# Reading a nanobody interface with a DUF3343 protein

The target is a DUF3343 domain-containing protein from Eubacteriales, possibly a single domain of it.

Target sequence: MAEETHTRRNFLRRDRENRCFMTFPNTTEAIKMEACCHAAGLPGRLVPVPGEITAGCGLAWMAERSWREEMEKLAENSRVIYEAVYEN

Starting nanobody: QVQLVESGGGLVQAGDSLRLSCAASGLPVSNYLMGWFRQAPGREREFVASISPSGVTIYGTDSVKGRFAISRDNAKNTMYLQMNSLKPEDTAVYYCAAKEVREYGPSERYWGQGTQVTVSS

The two are predicted to dock like this:
Amino acid sequence: MAEETHTRRNFLRRDRENRCFMTFPNTTEAIKMEACCHAAGLPGRLVPVPGEITAGCGLAWMAERSWREEMEKLAENSRVIYEAVYEN
Amino acid sequence: QVQLVESGGGLVQAGDSLRLSCAASGLPVSNYLMGWFRQAPGREREFVASISPSGVTIYGTDSVKGRFAISRDNAKNTMYLQMNSLKPEDTAVYYCAAKEVREYGPSERYWGQGTQVTVSS
């Protein structure tokens, strides 16, 4: 009971306010970023672009905000074309 | 208790090479995003290079990428920066850094004390 409740609360308490989102001109670049991050072992995932953000495609790479610099450098080194990075 | 200790800095002439070492204790370098940063007087800290747990390397600029090589030796728990064709503009204090890769929550970066590299013309 307590372990199950704790696990459920942790799942529901995801930190939605400490995230950054990298946007892309098209889906190809979004998928390329995902592949690069997986290969490098950087945390994050593809998600639908938040409603306030204007982007060329509907997918963004999301990670915890402290990873912003690493995301940008990885994309640049891997020649992933991205538009911008937003923080919330 | 995490401790990162840089060594290998010194005074060299333009065109020379140096190898910096970062000996880690309290963390396994193989599980962290390990990196080098540098700071010259009056300038902002600059990212130089990093190596991921999977071995993927990232460099801060094209100039560095063609001249510097980051590596690690997991058995010695040590990270290295091989610096070739050094230029006066590479003069800076070089810092070792480690960042824990975690799925949730903020990731802290640990810093070493720095080692001075001075390149004279």

The site centres on two parts of the target: His38 to Leu42, where a helix runs into a loop, and a helical surface from Ser66 to Asn77. Numbering is sequential along each chain, without an antibody scheme. All structures and binding outcomes here are computed, not measured.

Each candidate carries edits to the template, the best binder so far.

## Across the three binding loops

Problem: How does p.Tyr104Gly change binding to the target?

Solution: It is predicted to erode binding. Binder Tyr104, in CDR3, has no stable target contact, so contacts do not explain why the candidate lacks a reliable pose. Glycine may loosen the loop.

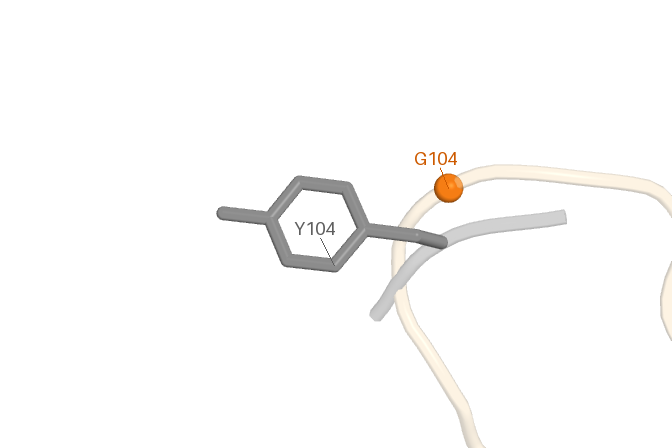
The p.Tyr104Gly edit, with the old side chain gray and the new one orange; target residues, blue in close-ups, are too distant to appear. The close-ups each come from a single predicted structure, whose polar contacts are dashed; a bond that most other predictions lack is treated as absent in the text.

Problem: Should p.Ser54Val/p.Val101Glu bind worse than the template?

Solution: Yes, it should bind far worse. Binder Ser54, in CDR2, hydrogen-bonds to the backbone of target Ala39, while CDR3's Val101 rests against target Pro43 and Trp67. No dependable pose emerges. Losing a hydroxyl, burying a charge, or both could be responsible.

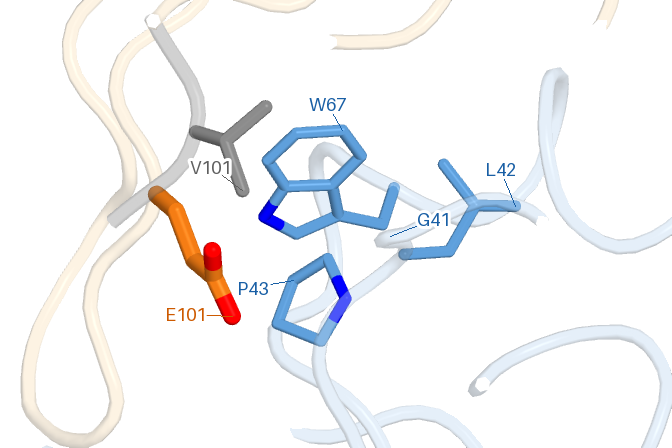
The p.Val101Glu edit beside target Gly41, Leu42, Pro43 and Trp67.

Problem: Does p.Ile58Glu outperform the template?

Solution: No, it is predicted to underperform badly. CDR2's Ile58 lies against target Lys73, Leu74 and Asn77. The candidate cannot be placed reliably, suggesting that this patch needs nonpolar bulk more than a charge partner for the lysine.

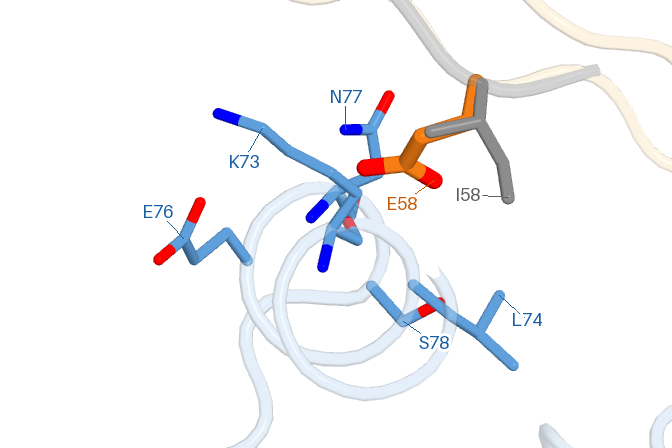
The p.Ile58Glu edit laid onto the template's pose, near target Lys73, Leu74 and Asn77.

Problem: Would dropping p.Ser107His mean missing a better binder?

Solution: No, predicted binding declines. CDR3's Ser107 hydrogen-bonds to target Ser66 through its backbone, and both bonds to and touches target Trp67. Histidine leaves the pose uncertain, perhaps because its ring crowds this spot.

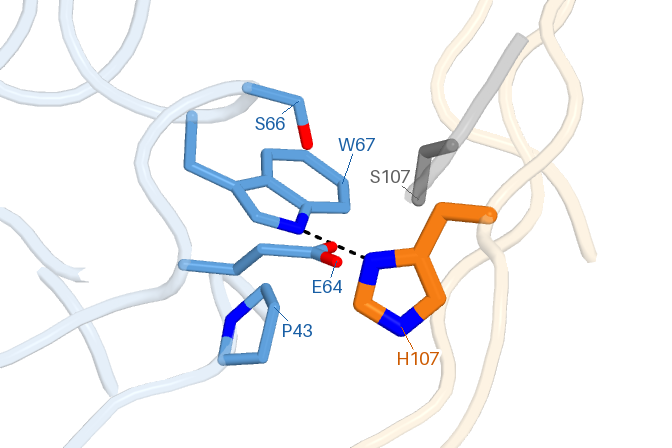
The p.Ser107His edit beside target Ser66 and Trp67.

Problem: What does p.Leu33Tyr/p.Lys99Arg do to complex formation?

Solution: Complex formation is predicted to be disfavoured. CDR1's Leu33 touches target Glu70, while CDR3's Lys99 forms a salt bridge with that glutamate and also engages target Ser66 and Trp67. Both replacements are larger, but with two edits and no settled pose, neither can be singled out.

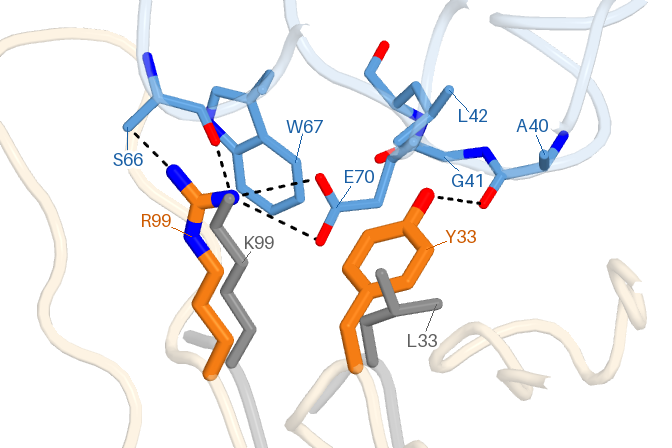
The p.Leu33Tyr/p.Lys99Arg edits near target Ser66, Trp67 and Glu70.

Problem: How does p.Pro106Tyr affect binding?

Solution: It leaves predicted binding about as is. CDR3's Pro106 only grazes target Glu64 and Ser66. Tyrosine leans on that serine to no evident benefit, and proline stays.

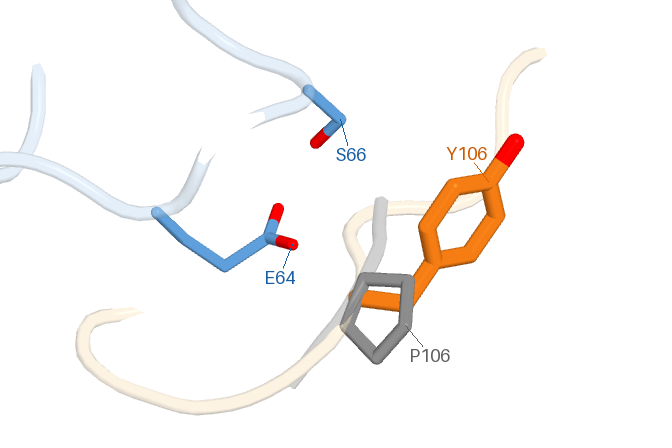
The p.Pro106Tyr edit beside target Glu64 and Ser66.

## Along CDR2

Problem: Should p.Tyr59Asn bind less well than the template?

Solution: Yes, weaker binding is expected. Binder Tyr59 hydrogen-bonds to target Asn77 through its backbone. Asparagine could do likewise, so this contact alone does not explain why the pose becomes unreliable.

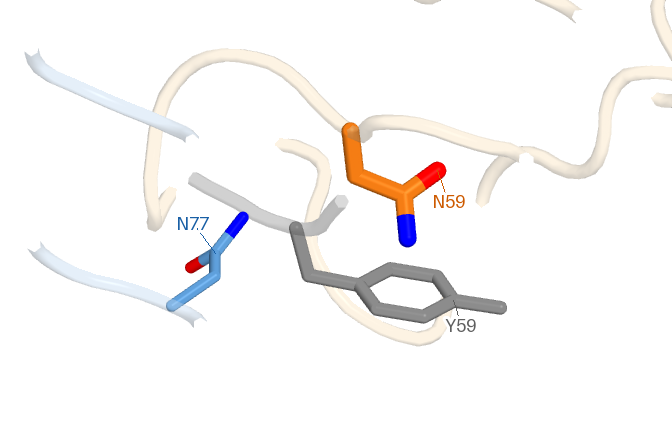
The p.Tyr59Asn edit beside target Asn77.

Problem: Is it fair to say that p.Val56Phe/p.Glu100Tyr outperforms the template?

Solution: No, computed performance is on par. Binder Val56 touches target Ala40, and phenylalanine also reaches target Ala39 and Leu74. CDR3 position 100 merely brushes target Trp67 with either side chain. Neither edit is kept.

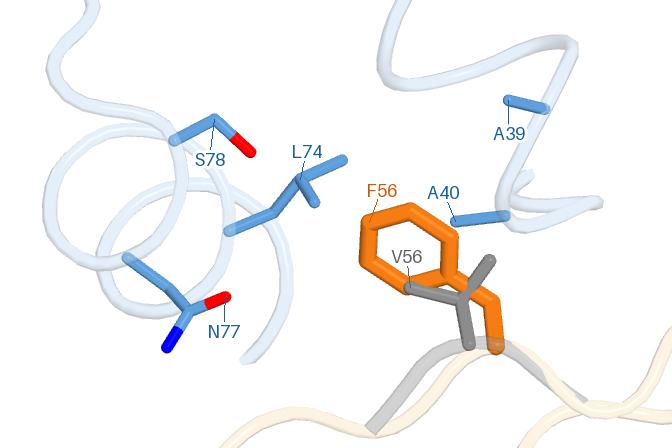
The p.Val56Phe edit near target Ala39, Ala40 and Leu74.

Problem: If we set aside p.Ser54Asn/p.Tyr104Gly, do we miss a better binder?

Solution: Yes, it is predicted to bind better, and it becomes the template. Binder Asn54 keeps the hydrogen bond to the backbone of target Ala39 and adds packing against target Ala40. Binder position 104 still makes no lasting contact. Since p.Tyr104Gly alone fares worse, asparagine probably supplies the gain, at least in this pairing.

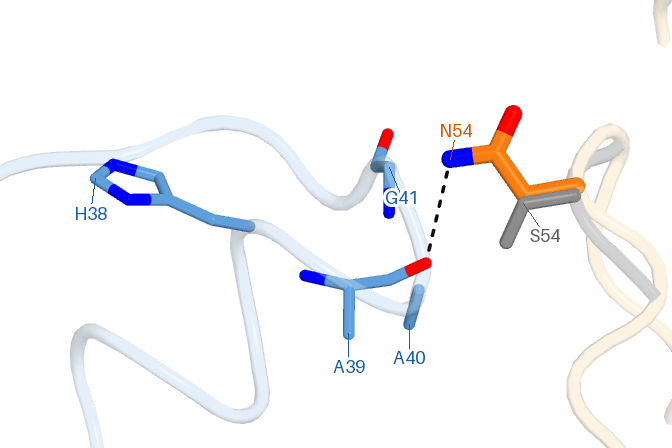
The p.Ser54Asn edit beside target His38, Ala39, Ala40 and Gly41.

## In and around CDR1

Problem: What effect does p.Leu33Tyr alone have on complex formation?

Solution: It is predicted to disfavour the complex. Tyrosine trades leucine's contact with target Glu70 for target Leu42 and Trp67. CDR3 gains contacts with target Ser66 and Pro43, but binder Lys99 loses its salt bridge, and binder Asn54 and Ile58 lose some packing. The larger ring may unsettle its neighbours.

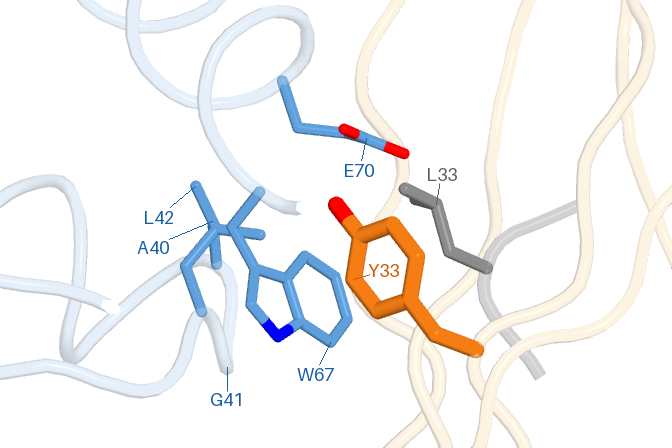
The p.Leu33Tyr edit among target Leu42, Trp67 and Glu70.

Problem: How does p.Pro28Thr change binding?

Solution: It boosts predicted binding and joins the template. Neither residue at this CDR1 position holds a target contact. However, binder Asn54 gains a hydrogen bond to the backbone of target His38 and packing with target Ala39, while binder Val101 meets target Pro43. The effect appears indirect, perhaps through loop shape.

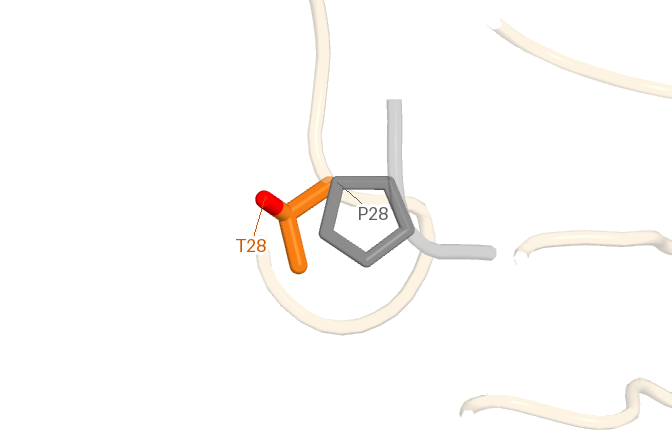
The p.Pro28Thr edit, with no target residue close enough to draw.

Problem: Should p.Leu33Tyr/p.Gly104Arg bind worse than the template?

Solution: Yes, it is expected to bind far worse. Binder Tyr33 again touches target Leu42 and Trp67 and gives up target Glu70. Binder Arg104 finds no steady partner, and neighbouring Glu103 loses its contact with target Pro43. Tyrosine is already suspect, but arginine's share is not isolated.

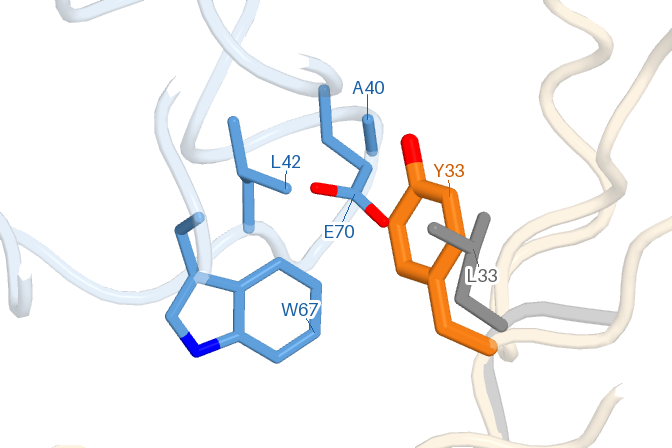
The p.Leu33Tyr edit near target Ala40, Leu42, Trp67 and Glu70.

## The CDR3 and CDR2 flanks

Problem: Does p.Pro106Met outperform the template?

Solution: No, it is predicted to underperform. Methionine reaches target Phe11, whereas proline skims target Glu64 and Ser66. The new contact does not explain the decline; lost loop rigidity might.

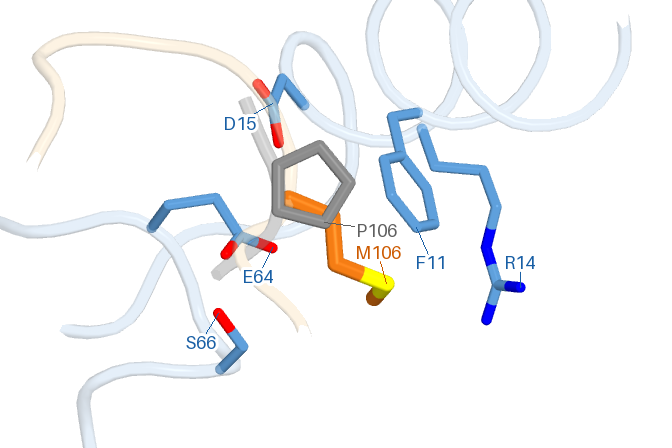
The p.Pro106Met edit near target Phe11, Glu64 and Ser66.

Problem: Would leaving out p.Tyr59Phe cost us a better binder?

Solution: No, it should bind about the same, so tyrosine stays. The backbone hydrogen bond to target Asn77 persists. Taken with the asparagine candidate, this suggests that the aromatic ring matters and its hydroxyl is dispensable.

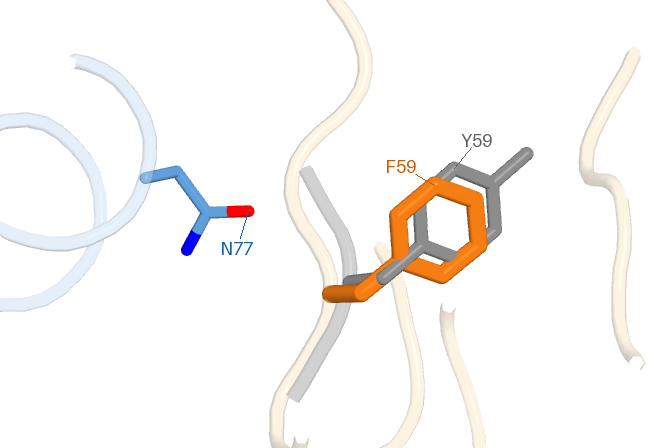
The p.Tyr59Phe edit beside target Asn77.

Problem: What does p.Ser52Lys/p.Val56Ala do to complex formation?

Solution: The complex is predicted to be strongly disfavoured. Binder Ser52 and Val56 both sit against target Ala40, and the serine hydrogen-bonds to its backbone. The candidate has no trustworthy pose. Lysine may be too long, alanine too short, or both.

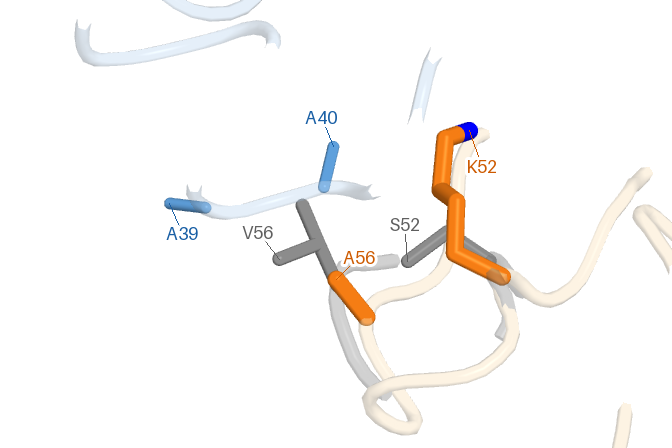
The p.Ser52Lys/p.Val56Ala edits beside target Ala39 and Ala40.

Problem: How does p.Pro106Gly alter binding?

Solution: It erodes modelled binding. Glycine, like proline, hardly meets target Glu64 and Ser66. Binder Gly60 gains a backbone hydrogen bond to target Lys73, but binder Asn54 and Ser107 each lose a hydrogen bond, and binder Lys99 loses packing with target Glu70. A more flexible CDR3 could be the cause.

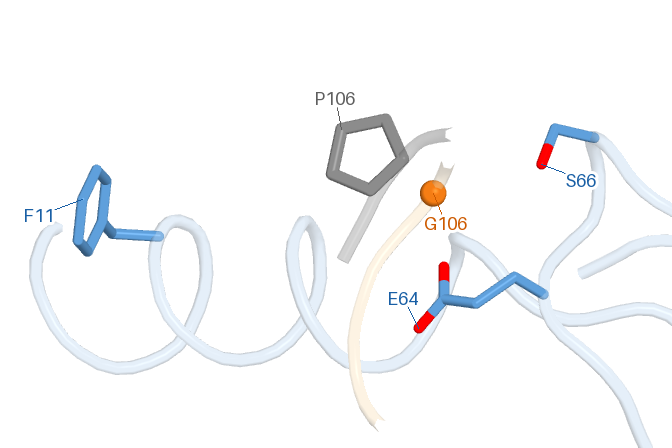
The p.Pro106Gly edit near target Phe11, Glu64 and Ser66.

## The loops around target Trp67

Problem: Should p.Met34Pro bind worse than the template?

Solution: No, it should bind far better, and it is carried forward. Neither residue at this CDR1 position steadily contacts the target. Yet binder Pro53 now settles against target Gly41 and Trp67, and binder Asn54 also reaches that glycine, while binder Leu33, Ile58 and Val101 each shed a packing contact. Proline may reshape CDR1 in a way that seats CDR2 more closely.

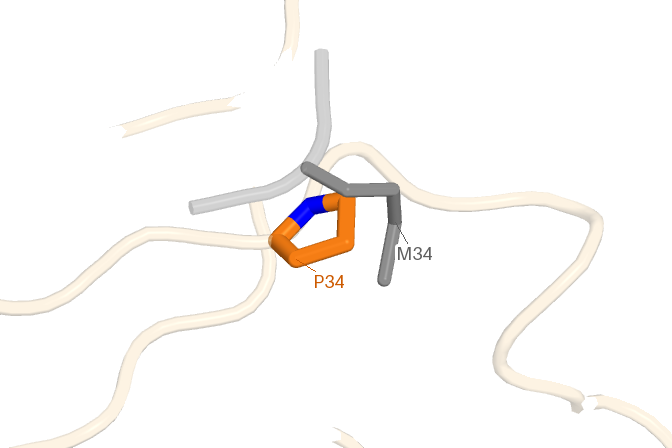
The p.Met34Pro edit, with no target residue within drawing range.

Problem: Does p.Leu33Phe/p.Ser52Lys outperform the template?

Solution: No, it is predicted to fall far short. In the template, binder Leu33 rests on target Trp67 and binder Ser52 bonds to the backbone of target Ala40. No convincing pose remains. Both candidates with lysine here fare badly, but neither tests it alone.

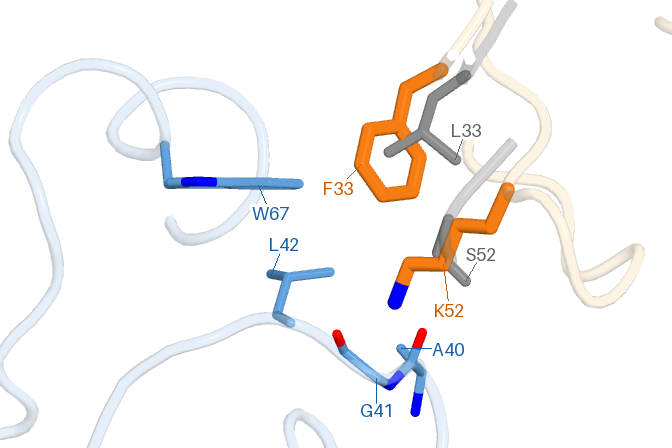
The p.Leu33Phe/p.Ser52Lys edits laid onto the template's pose, near target Ala40 and Trp67.

Problem: Would discarding p.Pro53Arg/p.Ser107Arg mean missing a better binder?

Solution: No, predicted binding declines steeply. Binder Arg53 loses proline's contacts with target Gly41 and Trp67. Binder Arg107 gives up serine's hydrogen bonds and lies against target Arg14, Asn18 and Ser66, bringing two positive charges together. The pose shifts, and although CDR3 gains contacts, CDR2 loses hydrogen bonds to target His38 and Ala40. Either edit could contribute.

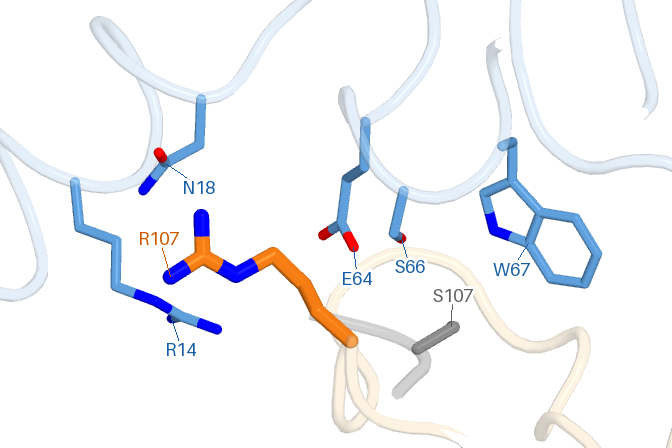
The p.Ser107Arg edit near target Arg14, Asn18, Ser66 and Trp67.

## The whole interface

The best design carries p.Pro28Thr/p.Met34Pro/p.Ser54Asn/p.Tyr104Gly. It is predicted to bind far better than the starting nanobody, with a confidently modelled interface.

Final sequence: QVQLVESGGGLVQAGDSLRLSCAASGLTVSNYLPGWFRQAPGREREFVASISPNGVTIYGTDSVKGRFAISRDNAKNTMYLQMNSLKPEDTAVYYCAAKEVREGGPSERYWGQGTQVTVSS

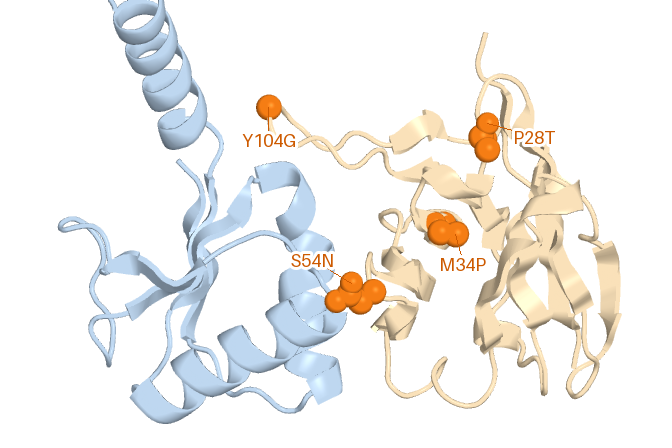
The final complex, with the target pale blue, the binder pale orange and side chains that differ from the start as orange spheres.

The predictions favour compact CDR2 residues against target His38 to Gly41: binder Ser52 and Asn54 for hydrogen bonds to the backbone, and Pro53 for packing. Along the target's helical surface, they favour nonpolar Ile58 and an aromatic residue at 59 in the binder. Binder Leu33, Val101 and small, polar Ser107 surround target Trp67, while binder Lys99 and Arg109 offer positive charge to target Glu70.

They also favour Thr28 and Pro34 in the binder, which seem to act through loop shape. They argue against tyrosine at binder position 33, glutamate at 58, asparagine at 59, methionine or glycine at 106, and bulk at 107. Charged residues at binder positions 52, 53 and 101 look risky too, though that evidence comes only from paired edits.